A binder at this site faces a helical surface where greasy side chains sit among charged and polar ones. It has to cover the hydrocarbon while leaving the polar groups with partners or access to water. The target is an RpiR family transcriptional regulator from Ligilactobacillus saerimneri, possibly a single domain of it, and the binder is a nanobody.

Target sequence: MNDQNIINVIYSKLAGMRPTDQKIAQVLLEDPTRAVDFTISQLARLATVSDASVTRFCKSLALTGFHQLKIELAKAANDQTNYYQQVNADNIQKSIG

Starting nanobody: QVQLVESGGGLVQAGGSLRLSCAASGITISNSGMAWYRQDPGKQRALVARILGPIAINYDDSVKGRFTISRDNAKNTVHLQMNSLKPEDTAVYYCNAIRIDNLPEYWGQGTQVTVSS

A model of the two together, with the target as the first chain:
């Protein structure tokens, strides 16, 4: 079984991320289905970070950039193992703190 | 046309509480990133709290544990519960909205919060 879809990877790394990366991750986790359709500028604005910060975030996940992140989000949106999307927001907020 | 109308500001003694409200029209707040900013005289507006939904909620370090941002999607209203107020919380507070789908940004008129010692 492969539970390494990008949503699960983001959840697993969330507590250890730098604050800027946590802001980006939270926007993606809020609604991964909607996030599939973001431009880099939309994601950056919603997370209150720069476009460059989004690119760095992607590279920190071993992705080549934002285009690859969108591919991985789209894959995860169709994956039945995406149960982390159902985690209560309060629990996620407490874990990053 | 988009309108953000703040209310709930005023004068309060240190240690007290205020609840700011921002009533939105012309946008749906469930499709928007909602925030509260503050502005001190002669300075840039600074983020106090931001909410996109139940997961993406962020606070400036100076207000964590004291302020809570929330939204009431049914009333199209966002709130800032301000507890344990300090004189340094004195500022004009602005409601801010960014529509998720096309990113226009909107500002309210501001509401004064004054915390006396």
């Amino acid at each position: 079984m492969n539970d390494q879809n990008i949503i699960n990877v983001i959840y697993s790394k969330l507590a250890g991320m730098r604050p800027t990366d946590q802001k980006i991750a939270q926007v993606l986790l809020e609604d991964p289905t909607r996030a599939v359709d973001f431009t880099i500028s939309q994601l950056a604005r919603l997370a209150t970070v720069s476009d460059a910060s989004v690119t760095r975030f992607c590279k920190s996940l071993a992705l080549t950039g934002f285009h690859q992140l969108k591919i991985e989000l789209a894959k995860a949106a169709n994956d039945q193992t995406n149960y982390y999307q159902q985690v209560n927001a309060d629990n996620i907020q407490k874990s990053i703190g | 046309q988009v309108q953000l109308v703040e209310s709930g500001g005023g004068l309060v003694q240190a240690g007290g509480s205020l609840r700011l409200s921002c009533a939105a029209s012309g946008i749906t707040i469930s499709n928007s990133g909602m925030a509260w900013y503050r502005q001190d005289p002669g300075k840039q507006r600074a983020l106090v709290a931001r909410i996109l939904g139940p997961i993406a909620i962020n606070y400036d370090d100076s207000v964590k544990g004291r302020f809570t941002i929330s939204r009431d999607n049914a009333k199209n209203t966002v709130h800032l519960q301000m507890n344990s107020l300090k004189p340094e919380d004195t500022a004009v507070y602005y409601c801010n909205a960014i529509r998720i789908d096309n990113l226009p940004e909107y500002w309210g008129q501001g509401t004064q919060v004054t915390v006396s010692s």

All structures and binding outcomes here are computed predictions, not measurements. Residues are numbered sequentially along each chain, not by an antibody scheme. Every mutation is in the nanobody, and each mutant is compared with the template, the best design so far.

At the start, the nanobody's CDR2 loop lies against the target's Gln26, Val27 and Glu30 and reaches its Thr48 and Ile92. CDR3 meets the target's Arg34, Gln42, Arg45 and Leu46.

## Positions 55 and 101

Are I55L and D101T expected to enhance or reduce affinity? They are expected to reduce it sharply. In the template, Ile55 nestles among the target's Gln26, Leu29, Glu30, Ala89 and Ile92, while Asp101 only grazes its Gln42. The mutant cannot be placed reliably. Leucine branches differently and may fit less well, but either mutation could be responsible.

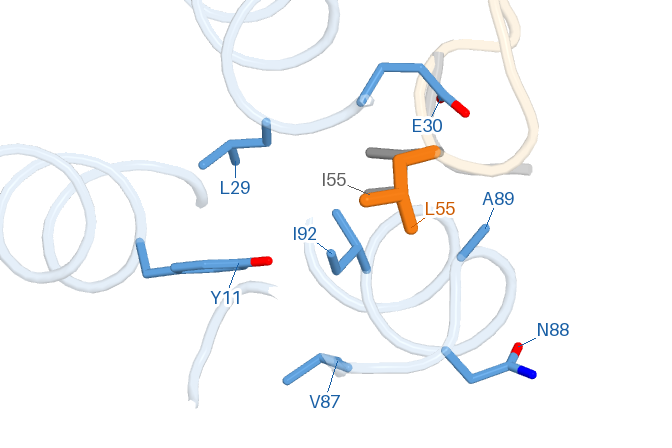
I55L laid onto the template's pose near the target's Leu29, Glu30, Ala89 and Ile92, with the old side chain gray, the new one orange and target residues blue. Only one of the repeated predictions is pictured each time, with dashes for its possible hydrogen bonds; the text goes by what most predictions agree on, which may be fewer bonds.

## Positions 58 and 101

Do N58A and D101Q improve complementarity with the target? No, predicted binding worsens greatly. Alanine cannot make the side-chain hydrogen bond that the nanobody's Asn58 offers the target's Gln26, and glutamine removes a charge at the interface edge. With no trustworthy model of the complex, the cause stays open.

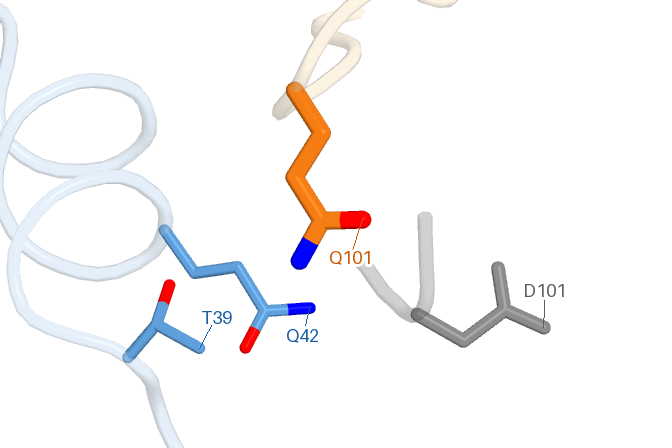
D101Q laid onto the template's pose beside the target's Thr39 and Gln42.

## Positions 31 and 58

What is the predicted effect of N31Y and N58L on binding? Negative, and strongly so. Tyrosine adds a bulky ring in CDR1, where Asn31 just brushes the target's Arg34, and leucine removes the amide that bonds to the target's Gln26. Again no dependable pose emerges to explain the loss.

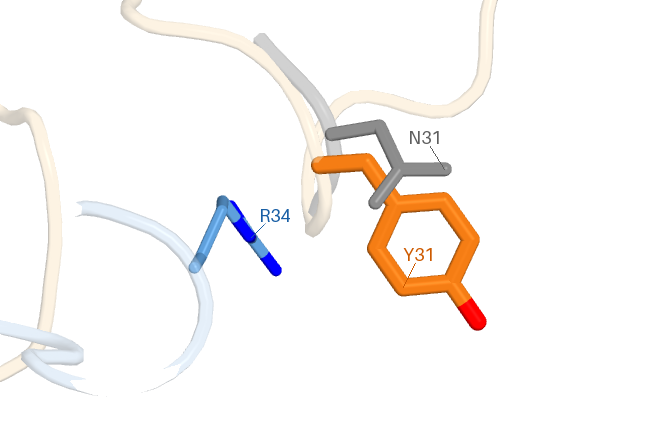
N31Y laid onto the template's pose near the target's Arg34.

## Positions 33 and 50

Are G33K and R50H expected to raise or lower affinity? They are expected to raise it greatly. Gly33 has no lasting contact, whereas Lys33 lies along the target's Leu46 and hydrogen-bonds to its Thr48 and Arg45 backbone. His50 gives up arginine's bond to the target's Leu46 backbone but still meets its Ala47 and Thr48.

Lysine suits this spot, plausibly because its hydrocarbon stem covers a leucine while its amine reaches polar partners. The gain belongs to the pair, however, and both mutations enter the template.

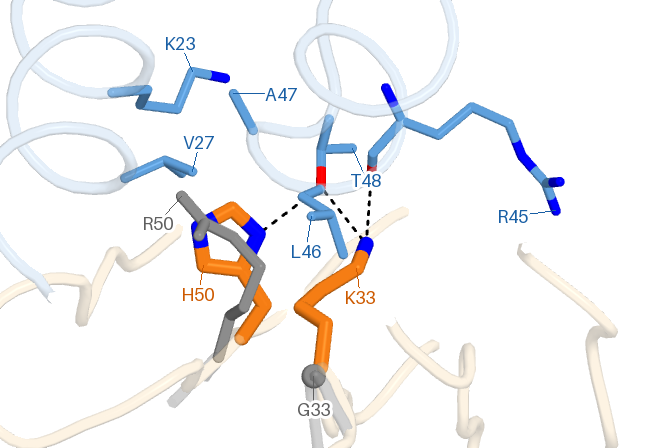
R50H and G33K with the target's Arg45, Leu46, Ala47 and Thr48.

## Positions 56 and 101

Do A56G and D101P improve the fit to the target? No, modelled binding worsens. Gly56 keeps the backbone bond to the target's Glu30 but lacks the methyl group with which Ala56 touches its Gln26 and Val27. Pro101, like aspartate, only skims the target's Gln42. Lost packing is a plausible cause, though both mutations also change backbone flexibility.

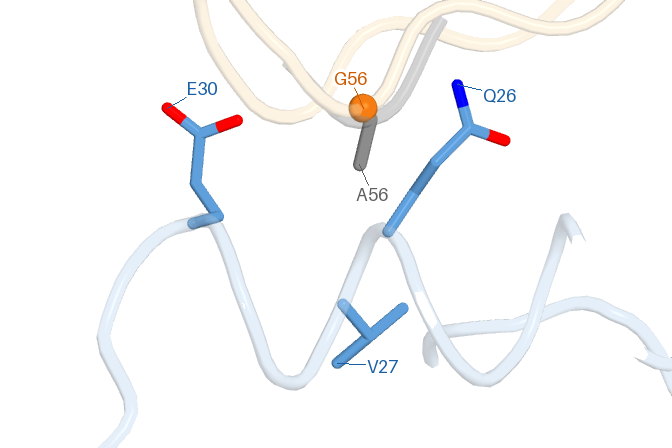
A56G beside the target's Gln26, Val27 and Glu30.

## Positions 50, 54, 102 and 104

How are H50R, P54K, N102D and P104N predicted to affect binding? Negatively. Arg50 regains the bond to the target's Leu46 backbone but loses histidine's bond to its Thr48. Lys54 replaces proline's packing against the target's Glu30 with a backbone hydrogen bond. Asp102 and Asn104 make no persistent contact. Removing two prolines may loosen the loops, but no mutation is isolated.

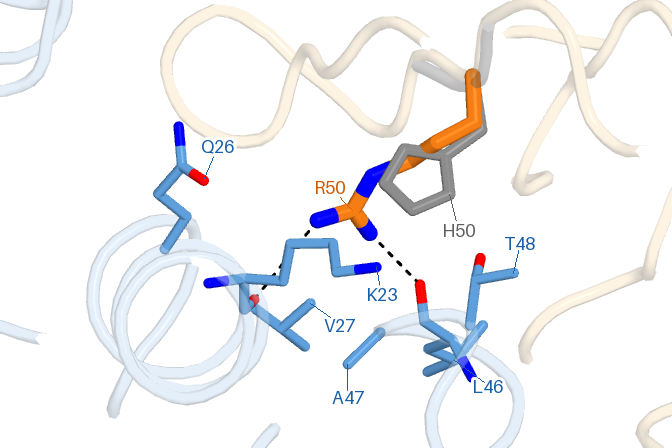
H50R near the target's Leu46, Ala47 and Thr48.

## Positions 54 and 57

Should P54A and I57L enhance or reduce affinity? A large reduction is expected. Ala54 gains a backbone bond to the target's Glu30 but loses proline's packing there, and Leu57 lacks the backbone bond that Ile57 makes to the target's Gln26. The nanobody's Leu52 and Ala56 also lose contacts with Glu30. Since backbone bonds depend on loop geometry, these modest substitutions seem to shift CDR2.

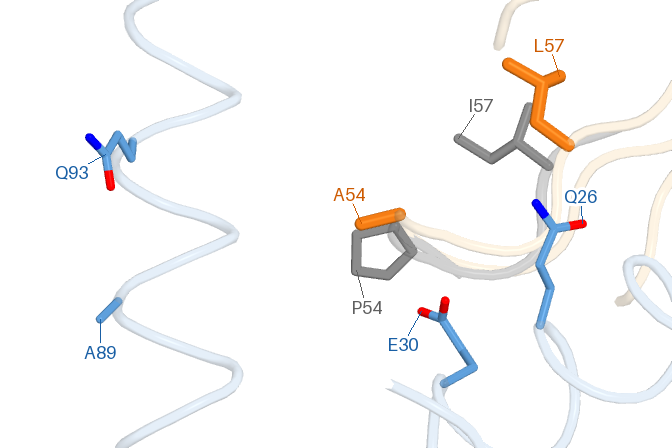
P54A and I57L with the target's Gln26, Glu30, Ala89 and Gln93.

## Positions 55 and 105

Do I55N and E105D make the surfaces more complementary? No, predicted binding is much worse. Asn55 hydrogen-bonds to the target's Ala89, Asp90 and Gln93 but abandons its Leu29 and Ile92. Asp105 preserves glutamate's salt bridge to the target's Arg45. The likely lesson is that new polar bonds do not repay leaving a hydrophobic patch uncovered.

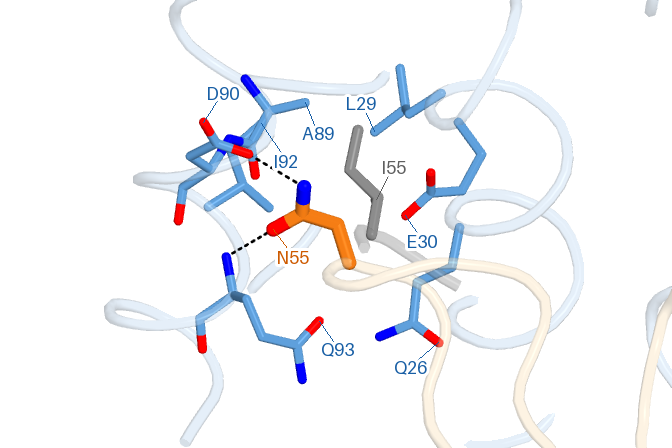
I55N among the target's Leu29, Ala89, Asp90, Ile92 and Gln93.

## Positions 52, 53, 54 and 57

What do L52R, G53Q, P54K and I57P do to predicted binding? The effect is strongly negative. In the template, Leu52 rests against the target's Val27 and Glu30, Gly53 and Pro54 sit by that glutamate, and the Ile57 backbone bonds to the target's Gln26. The mutant adds charge and bulk, moves a proline, and has no convincing pose. Proline lacks a backbone NH, one of several possible problems.

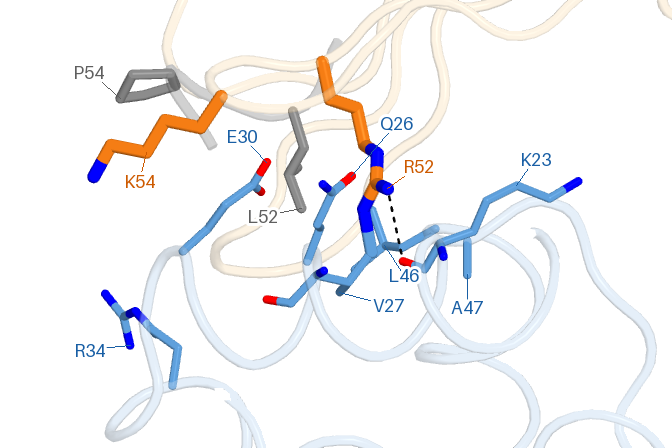
L52R and P54K near the target's Val27, Glu30 and Arg34.

## Positions 31, 58, 99 and 102

Are N31D, N58A, R99N and N102D expected to strengthen or weaken binding? They are expected to strengthen it. Ala58 loses the hydrogen bond to the target's Gln26 but stays against its Lys23, and the nanobody's Ile98 now touches the target's Arg45. Asp31, Asn99 and Asp102 have no steady partners, so direct contacts explain little.

The nanobody does become more negative, which may suit a site rich in arginine and lysine. N58A and N102D each appeared in a losing mutant, so context matters. All four mutations join the template.

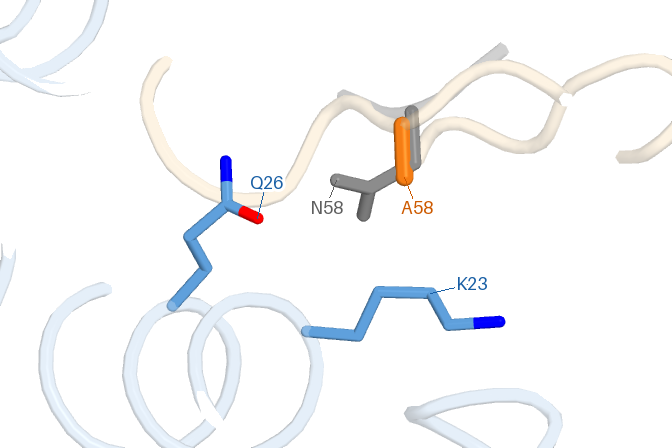
N58A beside the target's Lys23 and Gln26.

## Positions 56, 57, 58 and 103

Do A56V, I57L, A58N and L103F improve complementarity? No, computed binding falls steeply. Val56 loses alanine's contact with the target's Val27 and its backbone bond to Glu30. Leu57 trades the backbone bond to the target's Gln26 for packing, and Asn58 touches Lys23 without recovering its own Gln26 bond. Phe103 reaches the target's Phe38 and Leu46 but no longer lies along Arg45, while the nanobody's Lys33 loses its bond to that arginine's backbone. The added bulk may unseat the loops.

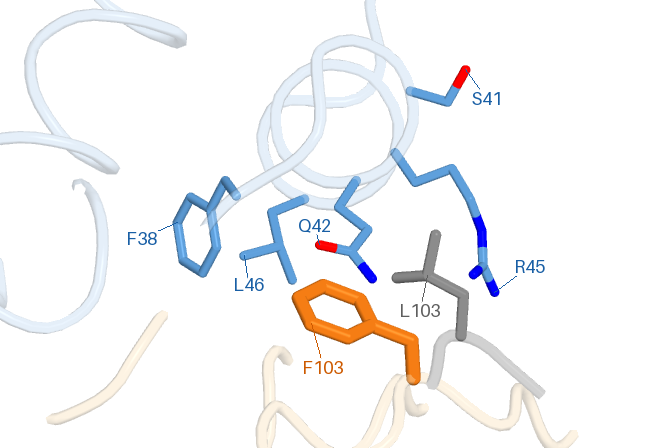
L103F with the target's Phe38, Gln42, Arg45 and Leu46.

## Positions 100 and 103

What is the modelled effect of I100L and L103M on binding? Positive. Leu100 covers the target's Arg34 and Leu46, as isoleucine did. Met103 keeps leucine's contacts with the target's Gln42 and Arg45 and also reaches Leu46, perhaps because its unbranched chain bends to fit. The gain comes despite losing the nanobody's Glu105 salt bridge to Arg45 and its Asp101 backbone bond to Gln42. Both mutations pass into the template.

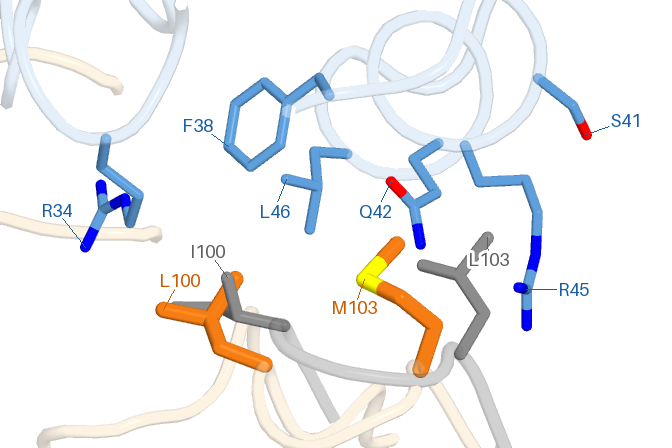
L103M and I100L with the target's Arg34, Gln42, Arg45 and Leu46.

## Positions 33, 53, 54 and 55

Are K33R, G53K, P54I and I55M expected to help or harm affinity? They are expected to harm it badly. Arg33 reproduces lysine's contacts, Lys53 leans on the target's Glu30, and Ile54 swaps proline's contact with the target's Ala89 for a backbone bond to Glu30. Met55 keeps the target's Leu29 but loses Ala89 and Ile92, and the backbone bonds from positions 55 and 57 to its Gln26 disappear. The damage appears to center on CDR2.

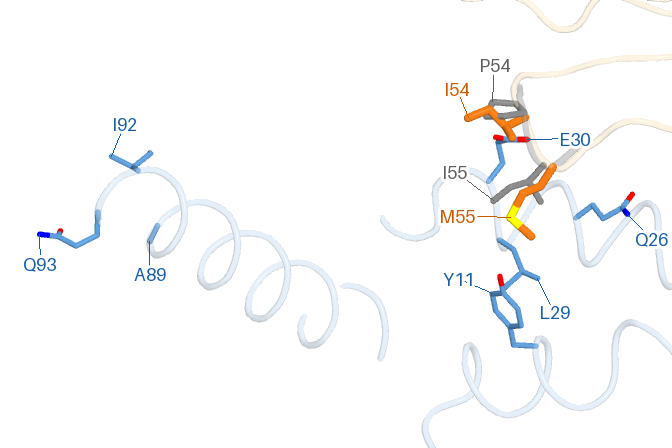
I55M and P54I near the target's Gln26, Leu29, Glu30, Ala89 and Ile92.

## Positions 53, 55, 57 and 100

Do G53D, I55G, I57Y and L100I give a better match to the target? No, predicted binding worsens greatly. Asp53 forms a salt bridge with the target's Arg34 but sits close to its like-charged Glu30. Gly55 forfeits all of isoleucine's packing, and Ile100 loses contact with Arg34. Tyr57 gains packing and a hydrogen bond with the target's Gln93, apparently too little to offset a vacated patch and probable repulsion.

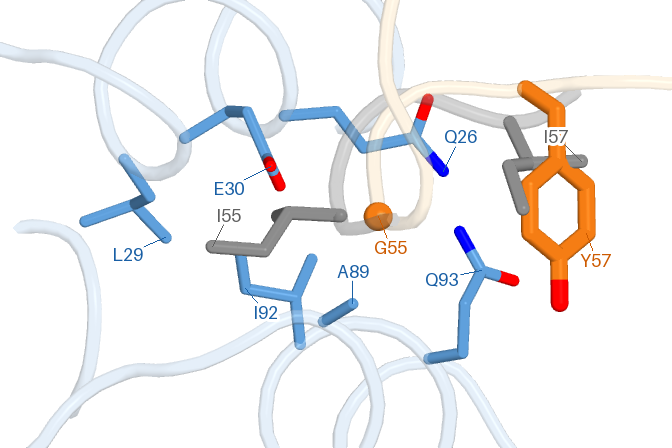
I55G and I57Y with the target's Gln26, Leu29, Ile92 and Gln93.

## Positions 55 and 100

How, do I55M and L100A affect computed binding? Negatively. Met55 touches the target's Leu29 and Glu30 but again misses Ala89 and Ile92. The short Ala100 keeps the target's Leu46 and loses Arg34. The nanobody's Asp101 and Glu105 gain salt bridges to Arg34 and Arg45, respectively, which suggests that these ion pairs matter less than close packing.

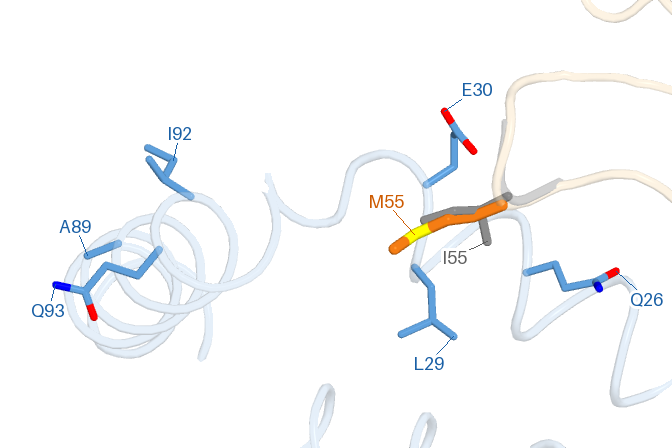
I55M among the target's Leu29, Glu30, Ala89 and Ile92.

## Positions 53 and 56

Are G53N and A56N expected to enhance or reduce affinity? A severe reduction is expected. In the template, Gly53 grazes the target's Glu30 and Ala56 tucks against its Gln26 and Val27. Asparagines may crowd these spots or alter the loop's shape, but the mutant yields no reliable complex in which to check.

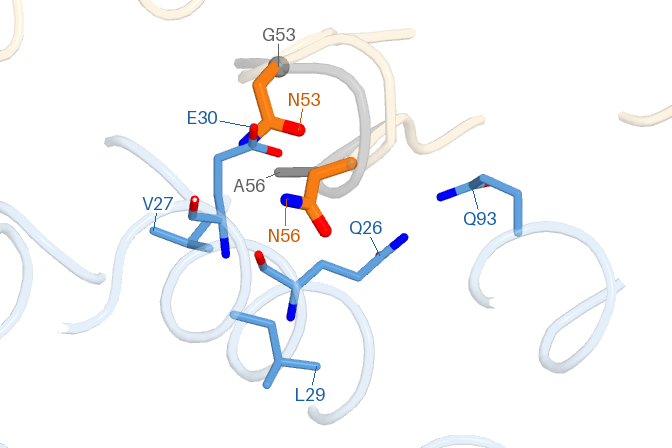
A56N and G53N laid onto the template's pose near the target's Gln26, Val27 and Glu30.

## What this target wants

The best design carries N31D, G33K, R50H, N58A, R99N, I100L, N102D and L103M. It is predicted to bind far better than the starting nanobody, with a confidently modelled interface.

Final nanobody: QVQLVESGGGLVQAGGSLRLSCAASGITISDSKMAWYRQDPGKQRALVAHILGPIAIAYDDSVKGRFTISRDNAKNTVHLQMNSLKPEDTAVYYCNAINLDDMPEYWGQGTQVTVSS

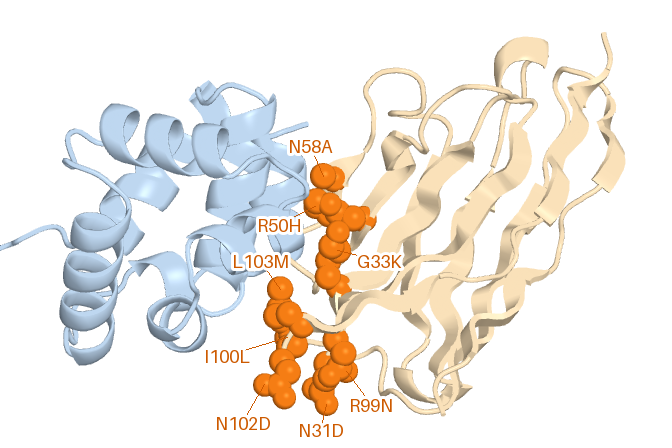
The final complex, with the target pale blue, the nanobody pale orange and side chains that differ from the start as orange spheres.

The predictions favor keeping CDR2 intact from Leu52 to Ile57, with its backbone bonded to the target's Gln26, Glu30 and Gln93. Ile55 supplies a branched hydrophobic side chain that spans the target's Leu29, Ala89 and Ile92. Gly53 and Ala56 are best left small, and Pro54 left rigid. Every mutant that alters this stretch fares worse, although each carries several mutations.

Around the target's Leu46, the predictions favor the nanobody's Lys33 paired with His50, both bonding to the target's Thr48, and the aliphatic Leu100 and Met103 against the target's Arg34 and Arg45. Position 58 can do without its hydrogen bond, and a more negative periphery may help.

The models argue against adding bulk or rearranging prolines in CDR2, placing an acid beside the target's Glu30, and giving up hydrophobic packing to gain hydrogen bonds or salt bridges.